How does a small helical protein grip a surface where greasy side chains lie among charged and polar ones? It must cover the former while finding partners for the latter. Here a 68-residue minibinder meets such a surface on a DUF86 domain-containing protein from Cytophagales. Every structure and binding effect described is predicted by computation, not measured in a laboratory.

Target sequence: MYNTKNLSYICTMLECIEKIFIYSSNFDNVEDFIWANDQQNYNASWGLLLAIGEESKRLDIALKNEYPQIPWRNIAGMRNFLAHDYRGIDYDLVYEVINNNLPNLKEVLIEMVSKVDYDQSLLRDALDSPYYRHIQYLRNKLHD

Starting binder: MKEELLKFLENEKYPAAREFLLDLLDEAEETGDESLKEVFKEFYEIYKQFVKDKDPFLKAFYNDLMNQ

Predicted starting complex, target first:
Amino acid sequence: MYNTKNLSYICTMLECIEKIFIYSSNFDNVEDFIWANDQQNYNASWGLLLAIGEESKRLDIALKNEYPQIPWRNIAGMRNFLAHDYRGIDYDLVYEVINNNLPNLKEVLIEMVSKVDYDQSLLRDALDSPYYRHIQYLRNKLHD
Amino acid sequence: MKEELLKFLENEKYPAAREFLLDLLDEAEETGDESLKEVFKEFYEIYKQFVKDKDPFLKAFYNDLMNQ
């Protein structure tokens, strides 16, 4: 079982992912997503993608090594991964990451919760917190 | 260091304040520096005044440090 601190990192990454899904939902194409609401949806999603990258560096390396199908290096280097040598952010790649890569990362992070050593009261208190309002489905990990 | 934490908290930048505390805790644990552990404990008490009981993870990490 992995150290309790990993639960914090997992929950924070999951909350970021769920917010990105909210902000990127209901768009049929990348341009509509990027330019919606004076770029508010995109700007918030970009900040959350960077936060996912930084938080992923805190995860125990041995835990990450159990899931080699996840491109952990690209996630940790999210800024460099999404920006090409042309000093521009690749909007198509951002949209692809959100729609194709983040769902897989979410599934892995949910599975990782079962591998972390934590008191049930800690997860319950986290889910009762306003900081984790969008990951309530983790309540099914609680006994009763 | 303390002034930077206070600027985050006074401007309601709670995610930045949280990351500042996590970085401090990680450094204290990586180096084994007891003075950094004491700085973390002091800064958590400041953080708690603003967030109260809304951050259960940092609360748990603080309590673990106090029991060492």

Each variant is compared with the incumbent, the best design so far. Substitutions are always in the binder.

What happens with Leu25 to Trp, Pro56 to Lys and Phe61 to Glu? Leu25 grazes the target's Lys5, while in the third helix Pro56 rests on its Asp125 and Ala126, and Phe61 on its Lys5 and Ser8. Computed binding goes down, and no reliable pose emerges. Replacing two nonpolar contacts with charges may be responsible, though the bulky tryptophan could contribute.

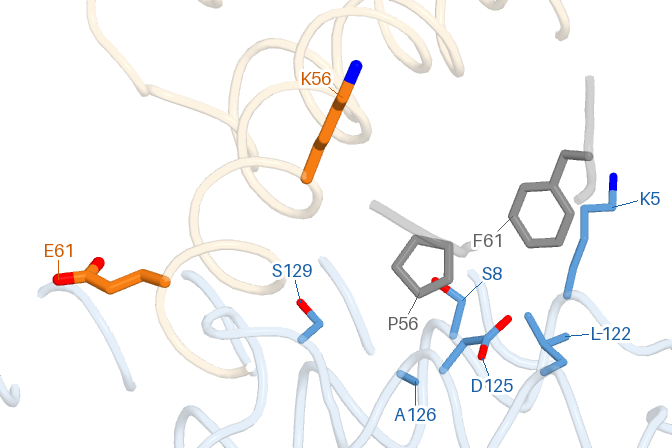
Pro56 to Lys and Phe61 to Glu, overlaid on the earlier pose near target Lys5, Ser8, Asp125 and Ala126, with old side chains gray, new ones orange and target residues blue. In every panel, a dashed line is a polar contact in that particular model; some don't hold up in repeat predictions, and the text doesn't count them.

How do Asp26 to Tyr and Phe57 to Tyr fare? Asp26 forms a salt bridge with target Arg58, and Phe57 nestles among target Leu7, Ser8, Cys11, Leu122, Ala126 and Tyr132. Computed binding goes down, with the binder's placement uncertain. One substitution removes a charge partner, and the other brings a hydroxyl to a largely nonpolar pocket, so either could be costly.

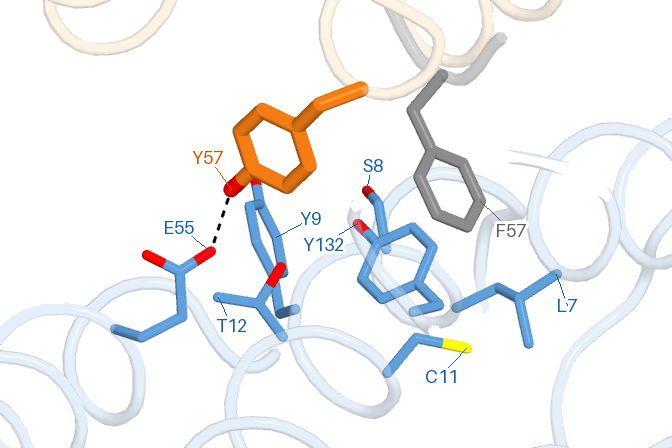
Phe57 to Tyr, with target Leu7, Ser8, Cys11 and Tyr132.

What about Leu25 to Asp, Lys54 to Val and Phe57 to Asn? Leu25 brushes target Lys5, the backbone of loop residue Lys54 hydrogen-bonds to target Ser129, and Phe57 fills its pocket. Again computed binding goes down without a dependable pose. Small, polar asparagine seems a poor replacement for a phenyl ring, although its effect is not isolated.

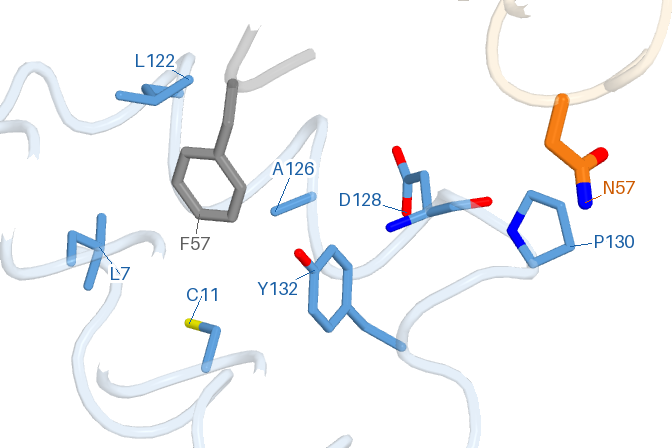
Phe57 to Asn, overlaid on the earlier pose beside target Leu7, Cys11, Leu122 and Tyr132.

What follows from Pro15 to Leu, Val51 to Tyr and Lys54 to Glu? Pro15, in the first helix, has no lasting target contact, Val51 grazes target Tyr131, and Lys54 has its backbone bond to target Ser129. Computed binding goes up sharply, making this variant the incumbent. Leu15 lightly touches target Thr12, Cys16, Leu48 and Ala51, while Tyr51 and Glu54 brush target Tyr131. The binder's Phe8, Tyr14 and Arg18 gain packing against target Ala44, Tyr131 and Thr12, respectively. Removing proline may let the first helix settle better, but the three substitutions share the credit.

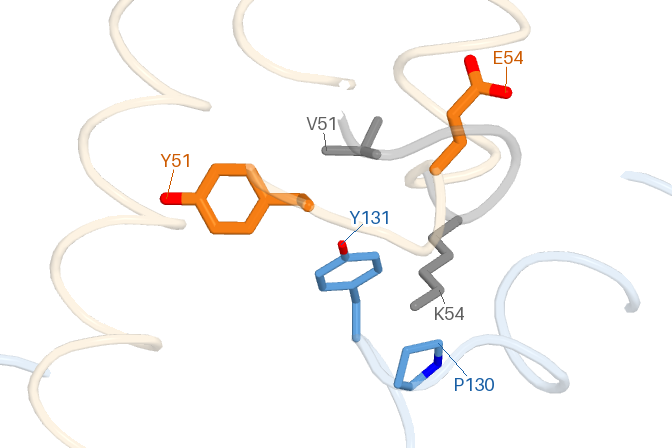
Lys54 to Glu and Val51 to Tyr, beside target Pro130 and Tyr131.

How does the new incumbent take Tyr14 to His, Asp26 to Glu and Glu29 to Arg? Tyr14 lies against target Tyr131, Asp26 now pairs with target Lys5 and Arg58, and Glu29 pairs with that same lysine. Computed binding goes down. His14 keeps the packing and adds a hydrogen bond to Tyr131. Glu26 retains Lys5 and bonds to target Tyr9 but loses Arg58, and Arg29 finds no partner. The lost salt bridges plausibly outweigh the new hydrogen bonds.

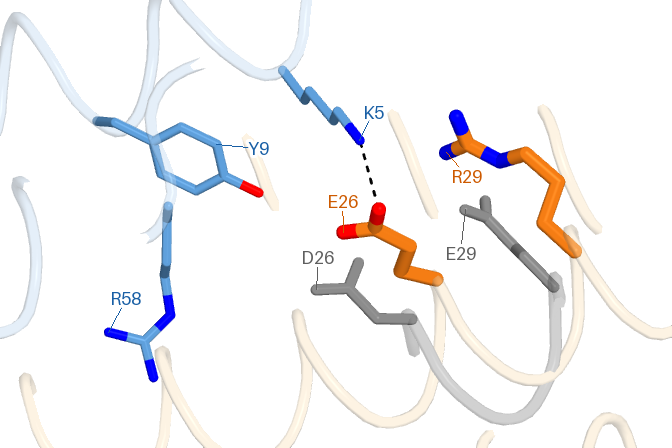
Asp26 to Glu and Glu29 to Arg, with target Lys5, Tyr9 and Arg58.

What do Glu4 to Thr and Phe61 to Tyr do? Glu4 has no regular target contact, whereas Phe61 covers target Lys5 and Ser8. Computed binding goes down steeply. Thr4 stays clear of the target, and Tyr61 keeps only Lys5. The binder's Phe8 also leaves target Ala44, and its Asp55 leaves target Tyr132. The added hydroxyl may disturb the fit, though threonine could also weaken the first helix.

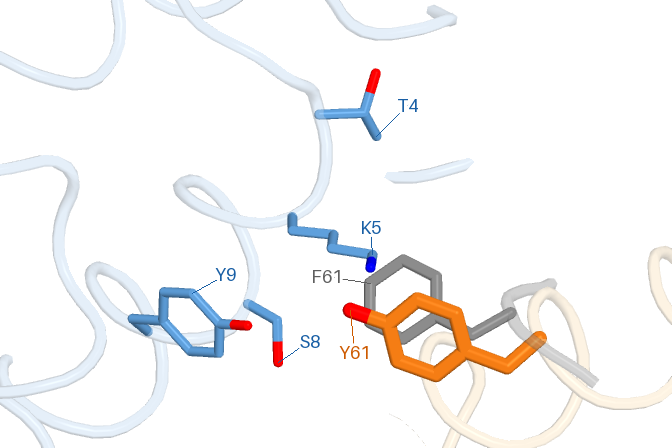
Phe61 to Tyr, near target Thr4, Lys5, Ser8 and Tyr9.

What comes of Asp33 to Glu, in a loop, and Leu36 to Ala, in the second helix? Neither original residue consistently touches the target. Computed binding goes up, and both substitutions are carried forward in the new incumbent. The replacements make no steady contacts either, and the binder's Asp26 loses its bridge to target Lys5. The contacts do not explain this gain.

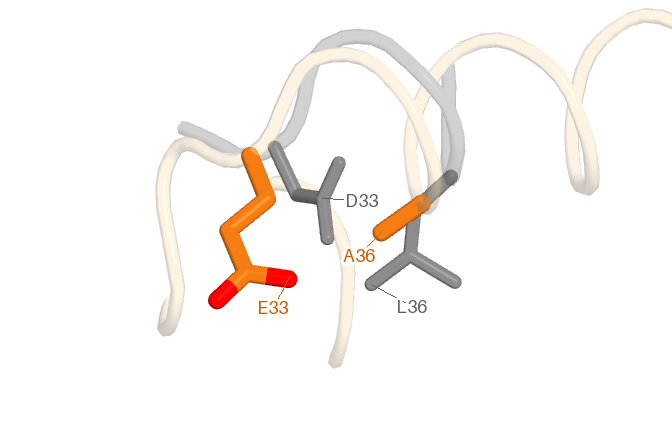
Asp33 to Glu and Leu36 to Ala, with no target residue near enough to draw.

What is the effect of Leu22 to Asp, Asp23 to Ser and Glu29 to Asp? Leu22 leans on target Arg58, Asp23 forms a salt bridge with it, and Glu29 pairs with target Lys5. Computed binding goes down a long way. Asp29 keeps its bridge, but Ser23 offers Arg58 only a hydrogen bond. Asp22 still touches Arg58 while placing negative charge near target Glu55, and the binder's Arg18 loses both Glu55 and target Thr12. Repulsion probably helps upset this polar network.

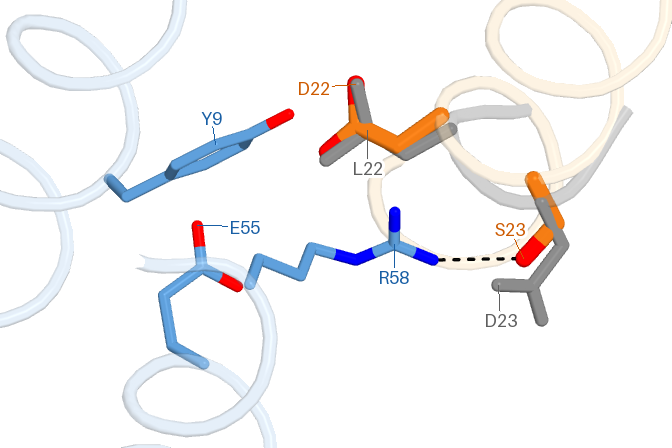
Leu22 to Asp and Asp23 to Ser, with target Tyr9, Glu55 and Arg58.

How about Phe20 to Ile and Leu24 to Ala? Both sit in the first helix without steady target contacts. There is a large effect: computed binding goes down. Neither replacement engages the target, although the binder's Leu22 gains target Tyr9 and its Asp26 regains target Lys5. These contacts leave the loss unexplained; smaller side chains may undermine the binder's own core.

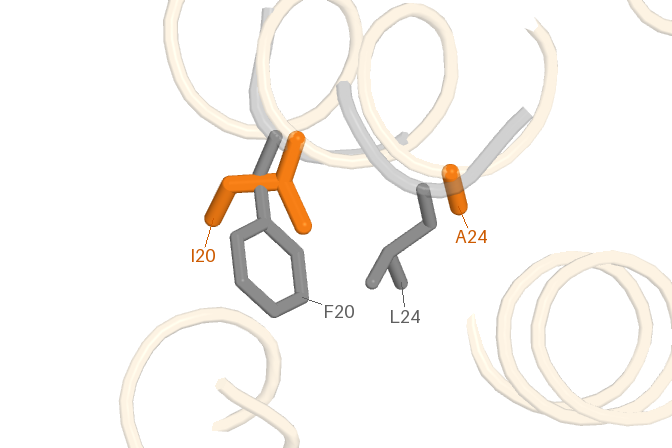
Phe20 to Ile and Leu24 to Ala, with no target residue within drawing range.

What if the substitutions are Asp53 to Glu and Phe57 to Glu? Loop residue Asp53 lies against target Pro130 and Tyr131, bonding to the latter through the backbone, and Phe57 occupies its pocket. Computed binding goes down heavily. The binder adopts another pose, in which neither glutamate holds the target. Burying a carboxylate in the phenylalanine's place would likely be expensive.

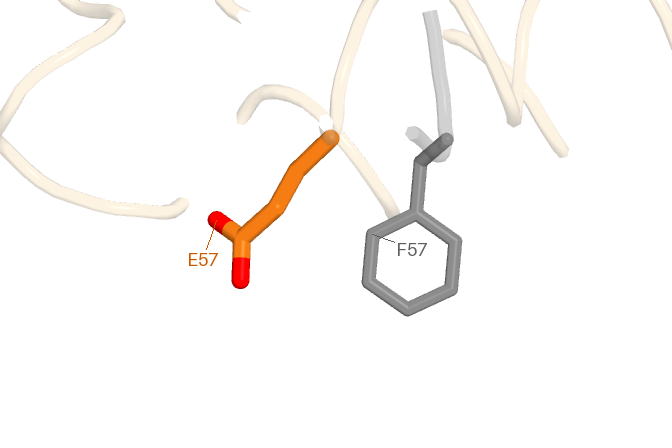
Phe57 to Glu, with the old binder overlaid on the new pose and no target residue close enough to draw.

Where do Met1 to Phe, Leu22 to Phe and Phe61 to Leu lead? Met1 skims target Asn37 and Gln40, Leu22 rests on target Arg58, and Phe61 spans target Lys5 and Ser8. Computed binding goes down markedly. Phe1 makes no lasting contact, Phe22 trades Arg58 for target Tyr9, and Leu61 keeps only Lys5. Shape appears to matter here as well as hydrophobicity.

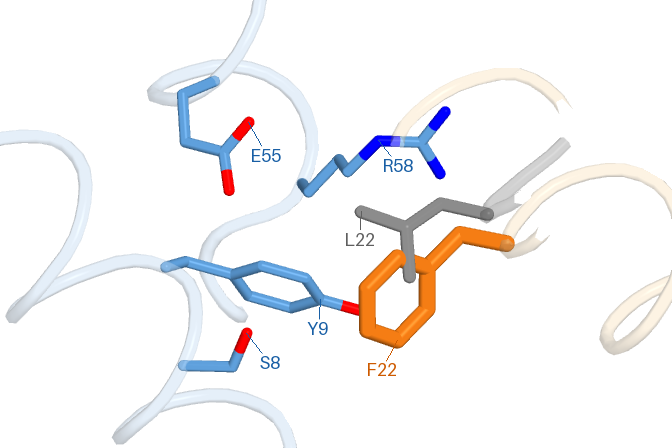
Leu22 to Phe, among target Ser8, Tyr9, Glu55 and Arg58.

What results from Asp55 to Trp and Pro56 to Val? The binder's Asp55 lies against target Tyr131 and Tyr132, hydrogen-bonding to Tyr132, and Pro56 now meets target Asp125, Ala126 and Ser129. Computed binding goes down by a wide margin. Trp55 engages neither tyrosine, Val56 loses Ser129, and the binder's Asp53 loses its backbone bond to Tyr131. Aspartate followed by proline often starts a helix well, so the pair may position this segment.

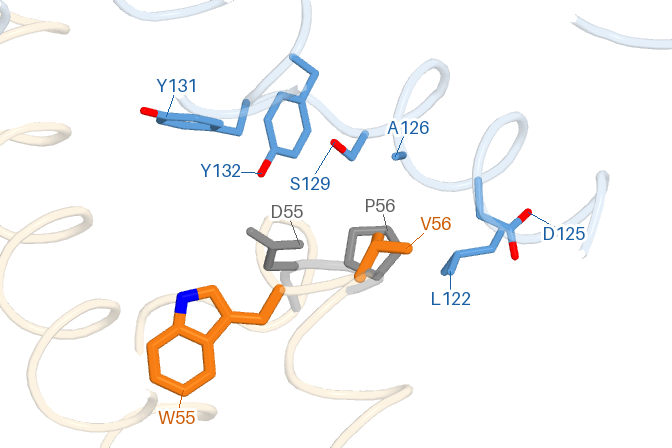
Pro56 to Val and Asp55 to Trp, with target Asp125, Ala126, Ser129, Tyr131 and Tyr132.

How do Met1 to Thr and Glu19 to Tyr compare? Met1 just reaches target Asn37 and Gln40. Glu19 sits near the like-charged target Glu55 but holds target Arg58 through a salt bridge and a backbone bond. Computed binding goes down. Thr1 loses touch, while Tyr19 keeps the backbone bond and packs against target Glu54. The salt bridge may be worth more than relief from repulsion.

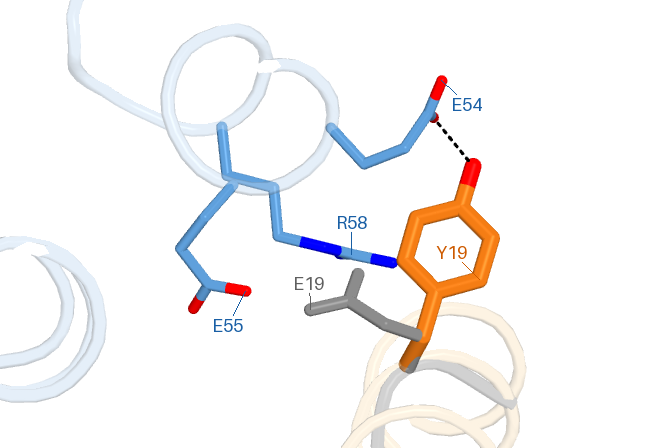
Glu19 to Tyr, beside target Glu54, Glu55 and Arg58.

What happens with Phe8 to Leu, Asp53 to Glu and Glu54 to Leu? Phe8 covers target Asn43 and Ala44, Asp53 meets target Pro130 and Tyr131, and the binder's Glu54 grazes Tyr131. Computed binding stays about level, and the incumbent stands. Leu8 loses its contacts, Leu54 still brushes Tyr131, and Glu53 keeps Pro130 and the backbone bond. These positions seem tolerant, which points to position 57 as the main problem in the earlier double-glutamate variant.

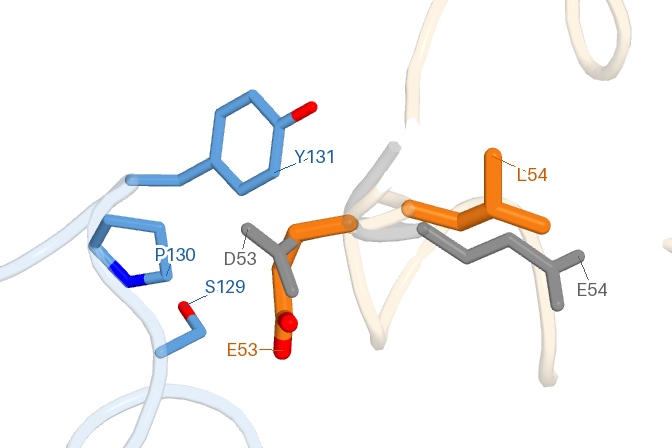
Asp53 to Glu and Glu54 to Leu, near target Ser129, Pro130 and Tyr131.

What about Leu15 to Gly, Asp53 to Pro and Phe57 to Tyr? Leu15 lightly touches target Thr12, Cys16, Leu48 and Ala51, Asp53 holds target Pro130 and Tyr131, and Phe57 sits in its pocket. Computed binding goes down sharply, leaving no trustworthy pose. Glycine may loosen the helix, proline may distort the loop, and tyrosine again accompanies a loss at position 57.

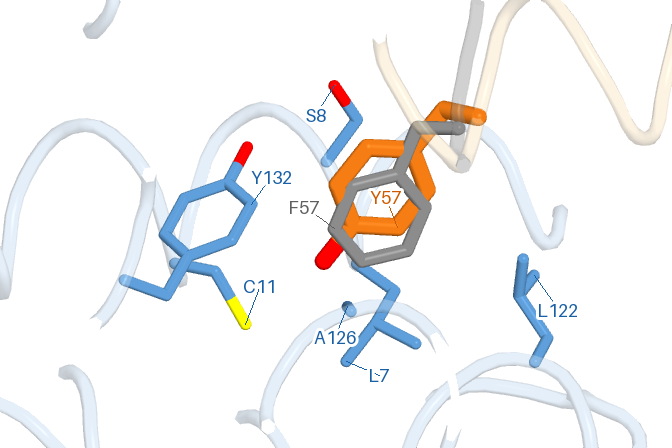
Phe57 to Tyr, among target Leu7, Ser8, Cys11, Leu122, Ala126 and Tyr132.

How do Leu22 to Met and Pro56 to Gly perform? Leu22 contacts target Arg58, and Pro56 contacts target Asp125, Ala126 and Ser129. Computed binding goes down substantially. Met22 shifts to target Tyr9, and Gly56 only skims target Leu122. Both replacements are more flexible, which probably loosens the fit.

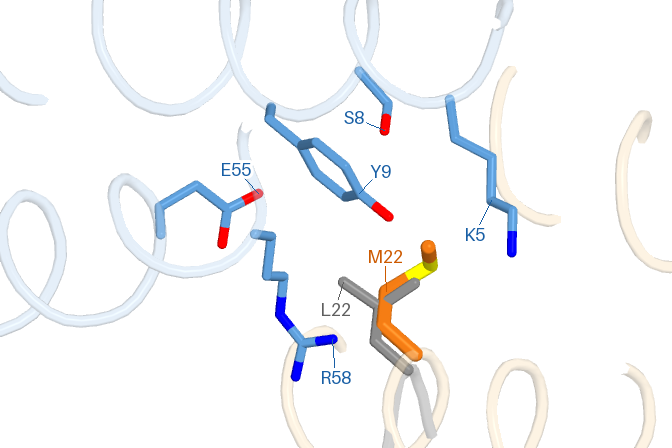
Leu22 to Met, with target Tyr9, Glu55 and Arg58.

What if two hydroxyls are exchanged, through Tyr14 to Phe and Phe61 to Tyr? Tyr14 rests on target Tyr131, and Phe61 on target Lys5 and Ser8. Computed binding goes down greatly. Both new rings keep those partners, though the binder's Asp55 loses its packing on Tyr131. The contacts explain little, but Tyr61 appears in two large losses, suggesting that its hydroxyl is unwelcome.

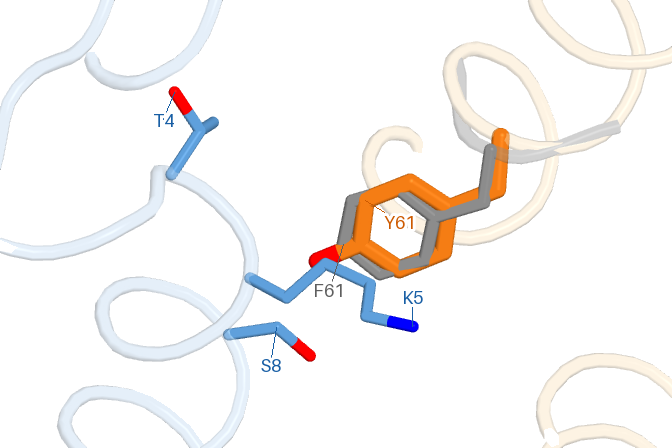
Phe61 to Tyr, beside target Thr4, Lys5 and Ser8.

What do Asp53 to Lys, Glu54 to Arg and Pro56 to Trp bring? The two binder acids touch target Tyr131, Asp53 also meets target Pro130, and Pro56 fits against target Asp125, Ala126 and Ser129. Computed binding goes down steeply, and the pose is unresolved. Tryptophan may be too large for proline's place, although the two charge reversals could also matter.

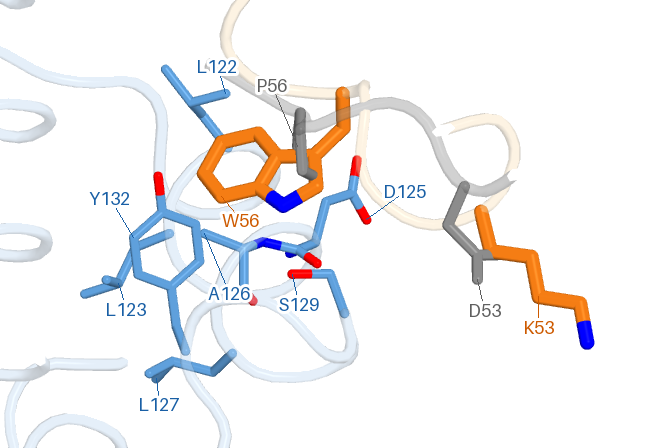
Pro56 to Trp and Asp53 to Lys, overlaid on the earlier pose near target Asp125, Ala126, Ser129 and Tyr132.

The best design overall carries Pro15 to Leu, Asp33 to Glu, Leu36 to Ala, Val51 to Tyr and Lys54 to Glu. Its computed binding is far above the starting design's, and its interface is predicted with confidence.

Best binder: MKEELLKFLENEKYLAAREFLLDLLDEAEETGEESAKEVFKEFYEIYKQFYKDEDPFLKAFYNDLMNQ

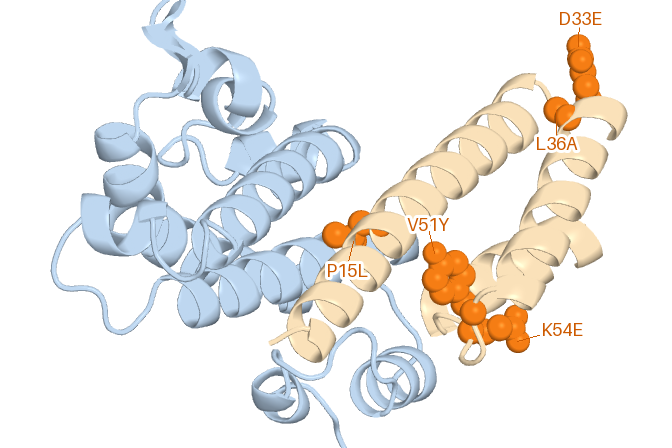
The final complex, with the target pale blue, the binder pale orange and side chains that differ from the start as orange spheres.

Since substitutions always come in groups, preferences at single positions remain inferences. In the binder's third helix, the predictions favor Phe57 in the pocket around target Leu7, Cys11 and Leu122, Phe61 over target Lys5 and Ser8, and compact Pro56 against target Ala126. Before that helix, they favor Asp55 at target Tyr132 and an acidic residue at 53 beside target Pro130.

In the first helix, they favor Leu15, Leu22 against target Arg58, and complementary charges: Arg18 for target Glu55, acids at 19, 23 and 26 for target Arg58, and an acid at 29 for target Lys5. They disfavor polar groups at 57 and 61, replacing Pro56, putting an acid at 22, and shrinking the binder's Phe20 and Leu24 together, even though neither steadily touches the target.